Designing an antibody Fv against a Helicobacter FkbM methyltransferase domain protein

The site on this Helicobacter methyltransferase FkbM domain-containing protein mixes acidic and basic side chains with small polar groups and a little exposed hydrophobic surface. A binder has to fit its helices and loops while compensating polar groups for the water they lose. All structures and binding effects here are computed, and none is measured.

Target: MKIDTDGFDFKVLRSARETLEMHKPCIYFEWDKFHLEAQNENVLSIFSFLGELGYEWAIIYDNFGNLLCTISTSDTQNLALLMKYTKISNCNIFYYDVLLFHSISDCEEYLRYKGV

Starting Fv: VH: QVQLTESGPGLVAPSQSLSITCTVSGFSLTGYSVHWVRQPPGKGLEWLVVIRSSGTTFYNSALKSRLSISKDNSKSQVFLKMNSLQTDDTAMYYCARGEAMDYWGQGTTLTVSS VL: DIELTQSPATLSVTPGDSVSLSCRASQSVEEVLHWYQQKSHESPRLLIKYASELESGIPSRFSGSGSGTDFTLSINSVETEDFGMYFCQQDFTPPFTFGGGTKLEIK

Co-folded model of the target and the binder:
């Protein structure tokens, strides 16, 4: 499931809870503070929601397509620091691409496939 | 119909250990989190622990050393264990379905007394 | 841990009055704040989720507002069935703490 933050509505995503719960899709979205703020959307709440649905781990890519890190969806302090980093004037990272699996075992299998 | 039912021993002596069971129906433990919340007599609600559909757990910081949670998805049961019971652990114990605890059990009373 | 401070502790009103209950978080929880009602000898009942979303089956006289650290539950024209305890709870970051509660009682 791909979520584009340039048309993102978090309330619409929450209304799809039964679909997400039933199918448990892999989720991919562009995490872009500029686009989220332009739509009056909060920047961290998506991770709280997805964590409640069982998406415990996020795989973070930088905007150059490099695997940057994995992070718990409940690690709100470090997620906030990642977003703050895009505001640094000398930073060439302006947004992240985020990949989530419903279970840690699926996340671990993906990382093994990618050679991590 | 979504339903949660708590069961426990009712009365326990101090320093003993306790297990309380939440039996659920009308939903799968593989799709929903389950929380435990307690309420001492005449007091507010105290969040204790959650087990998520994935099996991931988070605990109340002050009680973490004494609490554990587990579940059996095939039996539709969630288990709360609490060690080193004291009289101030006397409370109503609820289980509730997450997200935003939309369904609650009726609760089970635990009294810790000599 | 995120502390939720509810005020007032007790609110005495006459049926028909409109009231507002406050919940203040020690740090931002964005909009991931839920409100519960608990009547005497009953389990809590979810009223409002995500600060402002009315739960199915809850009367429209209930509404919620706020984001970040300051949240309000409003009851427009209180009815006799509304008396009881009201709790806020944050679901933003573990541990998922409750506020201390506000008692709504008949004047």
């Amino acid at each position: 499931m791909k979520i584009d933050t340039d048309g993102f509505d978090f309330k619409v995503l929450r209304s799809a809870r039964e679909t997400l719960e039933m199918h448990k899709p892999c989720i991919y979205f562009e995490w872009d503070k500029f686009h989220l703020e332009a739509q009056n959307e909060n920047v961290l709440s998506i991770f709280s929601f997805l964590g409640e649905l069982g998406y415990e781990w996020a795989i973070i890519y930088d905007n150059f397509g490099n695997l940057l890190c994995t992070i718990s969806t409940s690690d709100t302090q470090n997620l906030a620091l990642l977003m703050k980093y895009t505001k640094i004037s000398n930073c060439n990272i302006f947004y992240y691409d985020v990949l989530l699996f419903h279970s840690i075992s699926d996340c671990e299998e993906y990382l093994r496939y990618k050679g991590v | 119909q979504v339903q949660l039912t708590e069961s426990g021993p009712g009365l326990v002596a101090p320093s003993q250990s306790l297990s309380i069971t939440c039996t659920v129906s009308g939903f799968s433990l593989t799709g929903y989190s389950v929380h435990w919340v307690r309420q001492p007599p005449g007091k507010g609600l105290e969040w204790l622990v959650v087990i998520r559909s994935s099996g991931t757990t988070f605990y109340n910081s002050a009680l973490k050393s004494r609490l554990s949670i587990s579940k059996d998805n095939s039996k539709s049961q969630v288990f709360l264990k609490m060690n080193s019971l004291q009289t101030d652990d006397t409370a109503m114990y609820y289980c509730a379905r997450g997200e935003a605890m939309d369904y609650w059990g009726q609760g089970t009373t635990l009294t810790v007394s000599s | 841990d995120i502390e939720l401070t509810q005020s007032p502790a007790t609110l005495s009103v006459t049926p028909g009055d409109s009231v507002s209950l406050s919940c203040r978080a020690s740090q931002s929880v964005e909009e991931v704040l839920h409100w519960y009602q608990q009547k005497s000898h009953e389990s809590p009942r979810l009223l409002i989720k995500y600060a402002s979303e009315l739960e199915s089956g809850i009367p429209s006289r209930f509404s919620g507002s706020g984001s970040g650290t300051d949240f309000t539950l409003s009851i427009n024209s209180v009815e006799t069935e509304d008396f009881g305890m009201y709790f806020c709870q944050q679901d933003f970051t573990p541990p998922f703490t409750f506020g201390g509660g506000t008692k709504l009682e008949i004047k």

Numbering is sequential along each chain. Binder residues carry VH or VL, and unprefixed residues belong to the target. Initially, VH faces R17, E21, E52 and E56, while VL covers N42, L44, S45 and T76. Each mutant is built on and compared with the working design, the best so far.

1. Under VH E99->W + VL F92->Y, predicted affinity moves sharply downward. In the starting design, VH E99 forms a salt bridge with R17, and VL F92 rests against L44 and T76. The mutant cannot be placed reliably, so its contacts are unknown. Either larger side chain might crowd the interface, and neither is kept.

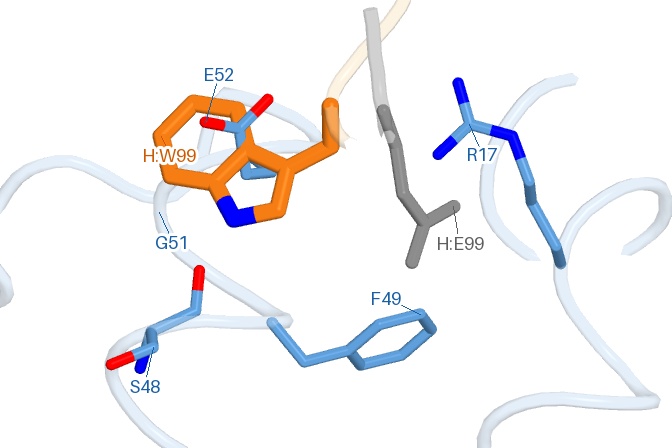
VH E99->W overlaid on the earlier pose, with the old side chain gray, the new one orange, and target R17, S48, F49, G51 and E52 blue. Each close-up shows one of several predicted models, with close polar atoms joined by dashes; the text counts only contacts that most of the models share.

2. In simulations of the complex, VH S54->D + VL F92->W binds about as favorably as the working design. The pose, however, is different. VH D54 meets F94 in place of the serine's hydrogen bond to E56, and VL W92 lies against K33, K84 and K87. This says little about how either residue suits the original site, and the pair is not adopted.

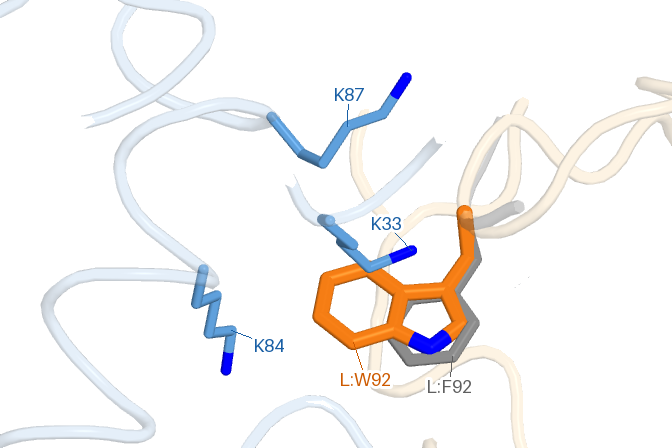
VL F92->W in the new pose, with target K33, K84 and K87.

3. From what the model says, VH E99->T + VL V32->L likely enhances binding greatly. VH T99 gives up the R17 salt bridge, contacts S48 and E52, and hydrogen-bonds to E52 through its backbone. VL L32 reaches L44 and T76, whereas valine touched S45. The pose shifts, adding hydrogen bonds from VH Y32 to R17 and from VH S33 and VH S53 to E52. Less negative charge near E52 and better hydrophobic contact may both contribute. This becomes the working design.

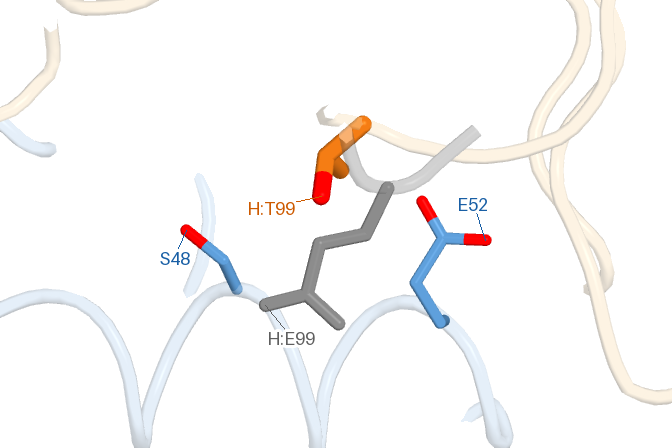
VH E99->T in the new pose, with target S48 and E52.

4. Under VH S53->Q + VH G98->D, computed affinity falls steeply. VH S53 normally hydrogen-bonds to the backbone of E52 and G54, and VH G98 just grazes E52. No dependable pose emerges for the mutant. Glutamine may be too long, or aspartate may be repelled by E52. Both are dropped.

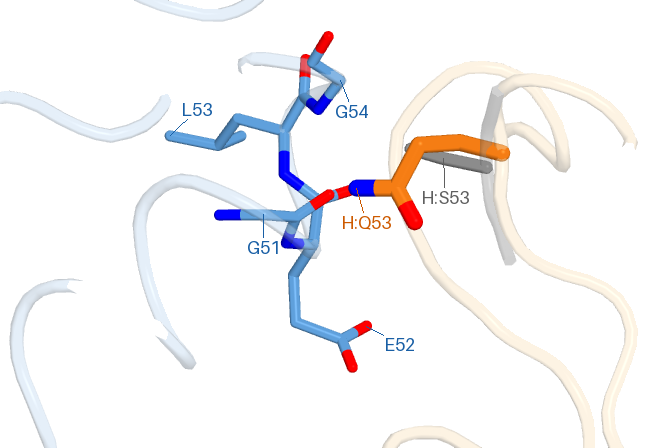
VH S53->Q overlaid on the earlier pose, with target G51, E52, L53 and G54.

5. The simulated VH S53->L variant binds far less favorably than the working design and is discarded. Leucine lacks the hydroxyl that serine can offer the backbone of E52 and G54, and it needs more room. Its placement is uncertain, but this single substitution suggests that bulk fits poorly so close to the target's main chain.

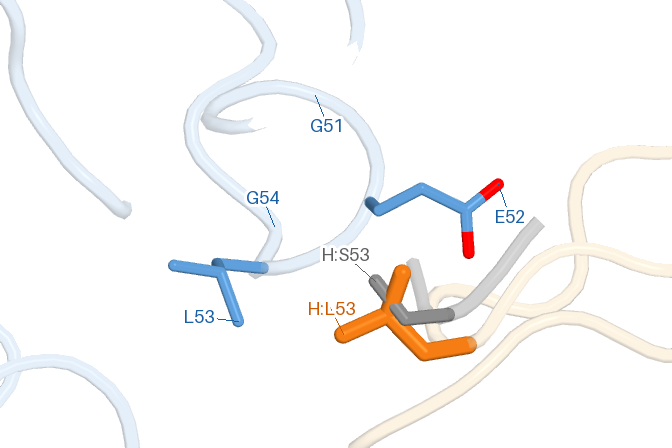
VH S53->L with target G51, E52, L53 and G54.

6. According to the model, VH G31->D + VL E31->N likely diminishes binding. VH D31 keeps glycine's backbone hydrogen bond to R17 but brings a carboxylate close to E21. VL N31 touches and hydrogen-bonds to N42, as glutamate does. Repulsion from E21 is thus the more apparent explanation, although the pair does not isolate it. The working design stands.

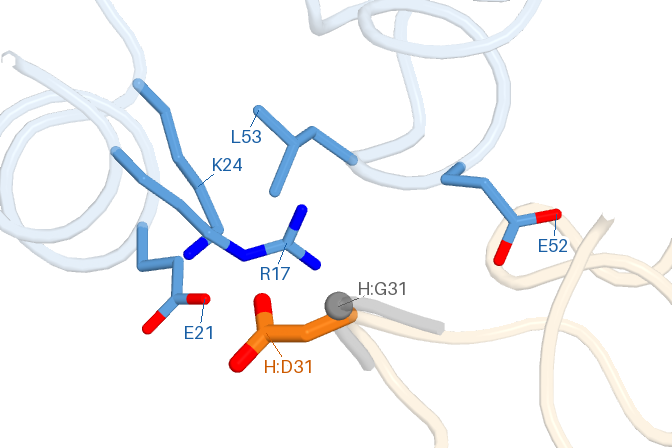
VH G31->D with target R17, E21, K24, E52 and L53.

7. Under VH G31->I + VL F92->Y, expected affinity moves far downward. In the working design, VH G31 bonds to R17 and VL F92 lies against T76, Q77 and A80. The mutant has no trustworthy pose to show whether the branched isoleucine or the added hydroxyl interferes. Neither is carried forward.

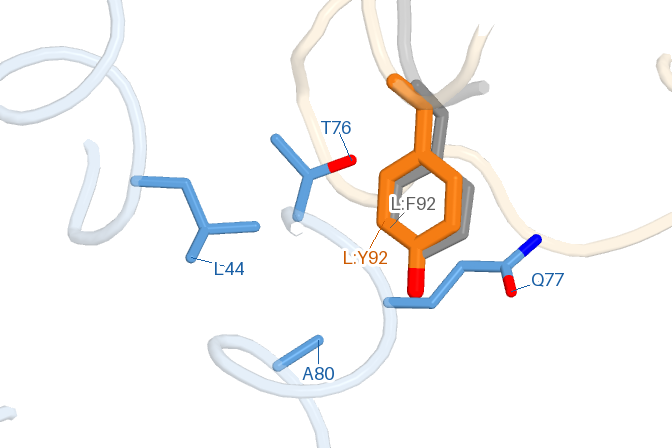
VL F92->Y with target L44, T76, Q77 and A80.

8. In simulations, VH G31->S + VL L32->V binds much less favorably than the working design. VH S31 touches E21 and loses the backbone bond to R17, while VL V32 retreats from L44 and T76 to S45. As the pose shifts, VH Y32 switches its hydrogen bond from R17 to E21, and VH S53 loses its bond to E52. Several starting contacts return despite VH T99, suggesting that threonine alone does not secure the newer arrangement. The mutant is set aside.

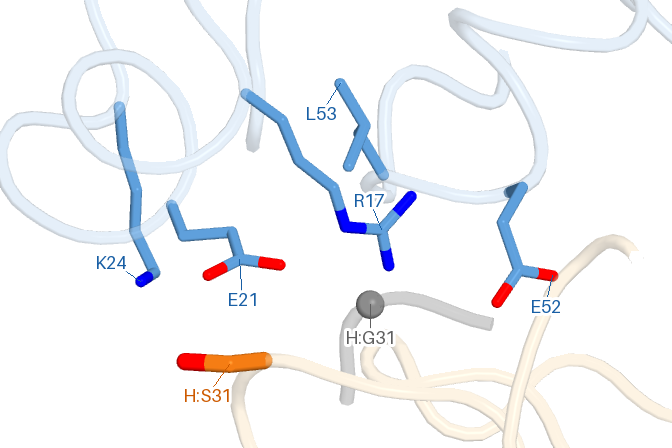
VH G31->S with target R17, E21, K24, E52 and L53.

9. The model indicates that VL E31->G likely enhances binding. Glutamate touches and hydrogen-bonds to N42, whereas glycine hardly reaches it. Instead, the backbone of neighboring VL E30 gains a hydrogen bond to N42. Removing the side chain plausibly lets the loop settle into a better position. VL G31 joins the working design.

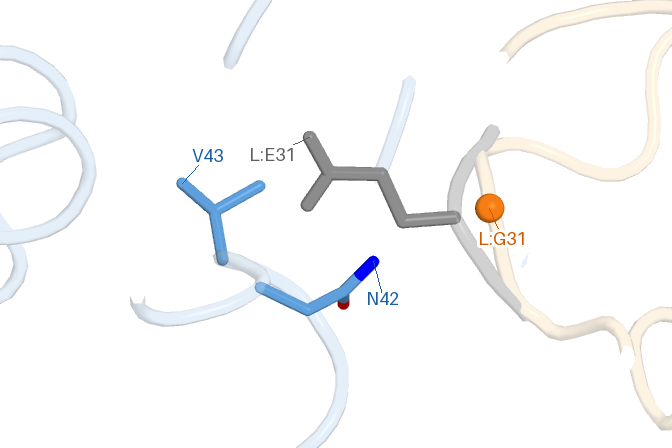
VL E31->G with target N42 and V43.

10. Under VH S54->I + VL G31->P, modelled affinity moves downward. VH I54 contacts G54 and E56 but loses serine's hydrogen bond to E56. VL P31 meets N42 and L44, while VL E30 loses both its backbone bond to N42 and its L44 contact. VH T99 also loses packing against E52. These losses seem to outweigh a new bond from VL Y50 to S48, and the pair is not kept.

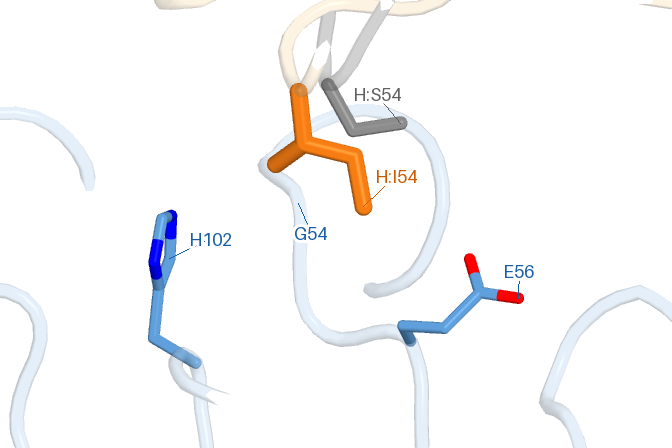
VH S54->I with target G54, E56 and H102.

11. The simulated VH S33->R + VL F92->P variant binds far less favorably than the working design, which stays unchanged. VH S33 holds E52 through both side chain and backbone. VL F92 covers L44, T76 and Q77, with a backbone bond to T76. The mutant's pose is unresolved, but arginine may be too large despite its complementary charge, and proline removes the aromatic ring while constraining the loop.

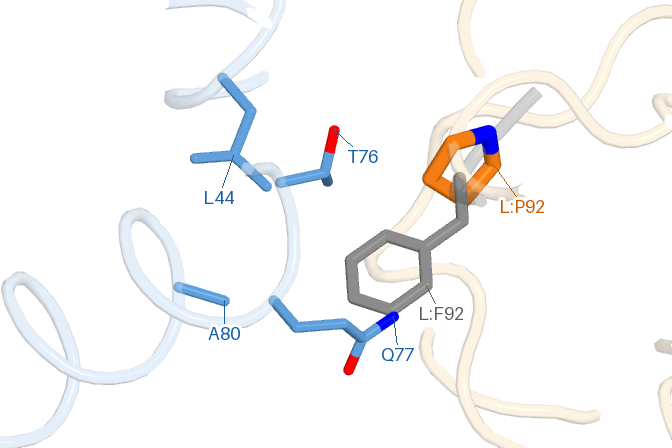
VL F92->P with target L44, T76, Q77 and A80.

12. From what the model says, VL E53->Q + VL D91->E likely enhances binding. VL E53 has no lasting contact in the working design, whereas VL Q53 hydrogen-bonds to the backbone of N40. VL D91 only brushes S48, and VL E91 has no steady partner. The amide's ability to donate a hydrogen bond could explain the gain, but the two effects are not separated. Both substitutions are carried forward.

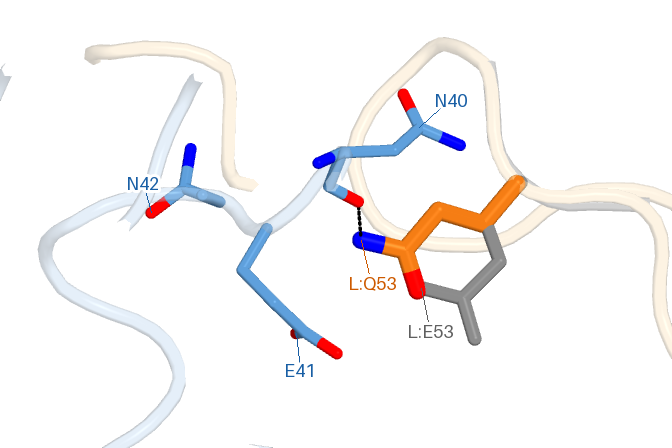
VL E53->Q with target N40, E41 and N42.

13. Under VH S53->G + VH S54->G, predicted affinity hardly moves. VH G53 still bonds to the E52 backbone, using its own main chain, while VH G54 gives up the bond to E56. VH F58 leaves S74, but VH S28 and VH T30 gain hydrogen bonds to E21, perhaps compensating. Small residues appear tolerated here, though the working design retains its serines.

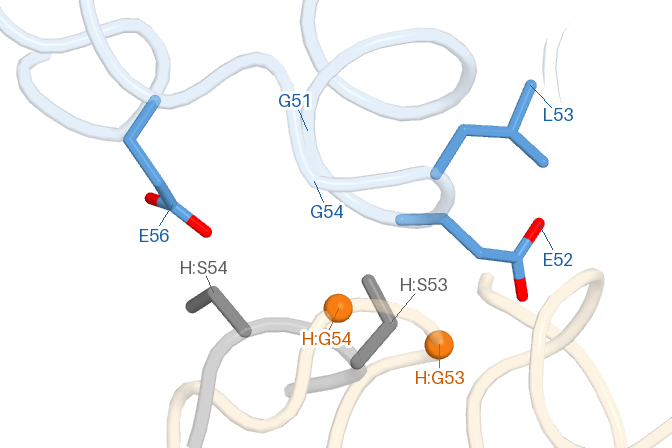
VH S53->G + VH S54->G with target G51, E52, L53, G54 and E56.

14. In simulations, VH R52->K binds about as favorably as the working design. Arginine lies against G51 and forms a salt bridge with E56. Lysine instead hydrogen-bonds to S74, while VH T56 picks up a bond to E56. The exchange appears roughly even, and arginine stays.

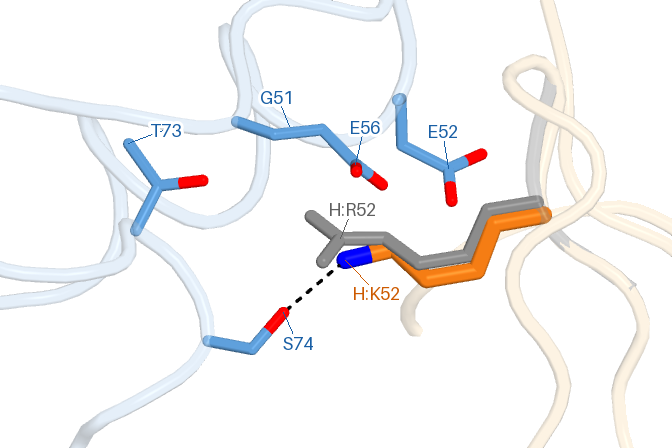
VH R52->K with target G51, E52, E56, T73 and S74.

15. According to the model, VH F58->Q likely has little effect on binding. The ring's contact with S74 disappears, and glutamine finds no stable partner. VH T56 gains a bond to E56, while VL Q53 loses its bond to N40. Neither lost contact seems indispensable, and the substitution is not adopted.

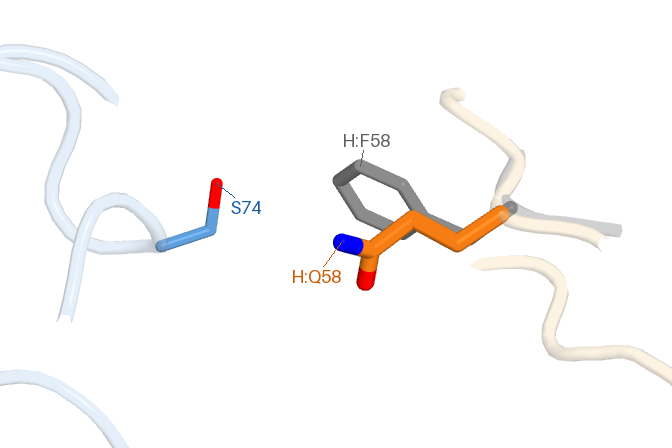
VH F58->Q with target S74.

The best design overall is mutant 12, which carries VH E99->T + VL E31->G + VL V32->L + VL E53->Q + VL D91->E. It is predicted to bind far better than the starting Fv, with a confidently modelled interface.

Final Fv: VH: QVQLTESGPGLVAPSQSLSITCTVSGFSLTGYSVHWVRQPPGKGLEWLVVIRSSGTTFYNSALKSRLSISKDNSKSQVFLKMNSLQTDDTAMYYCARGTAMDYWGQGTTLTVSS VL: DIELTQSPATLSVTPGDSVSLSCRASQSVEGLLHWYQQKSHESPRLLIKYASQLESGIPSRFSGSGSGTDFTLSINSVETEDFGMYFCQQEFTPPFTFGGGTKLEIK

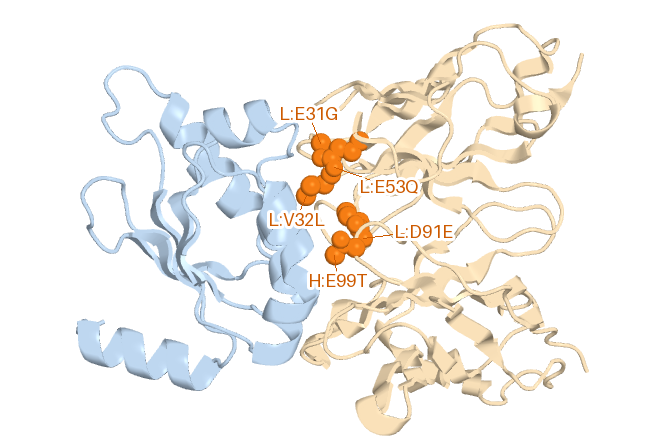
The final complex, with the target pale blue, the binder pale orange, and side chains that differ from the start as orange spheres.

The predictions favor small, neutral hydrogen-bonding residues around the target's E52, supplied by VH S33, VH S53 and VH T99. On either side, VH G31 and VH Y32 hold R17, while VH R52 and VH S54 engage E56. There is some latitude for lysine at VH 52, paired glycines at VH 53 and VH 54, or glutamine at VH 58.

On VL, they favor hydrophobic side chains over L44 and T76, as with VL L32 and VL F92. Glycine suits VL 31, beside a VL E30 that bonds to N42 and pairs with K84. VL Y50 rests on N42 and S45, and an amide at VL 53 is favored in combination with VL E91.

The clearest thing to avoid is bulk at VH 53. Evidence from paired substitutions also cautions against side chains at VH 31, acid at VH 98, large residues at VH 33 or VH 99, proline at VL 31, and tyrosine or proline at VL 92.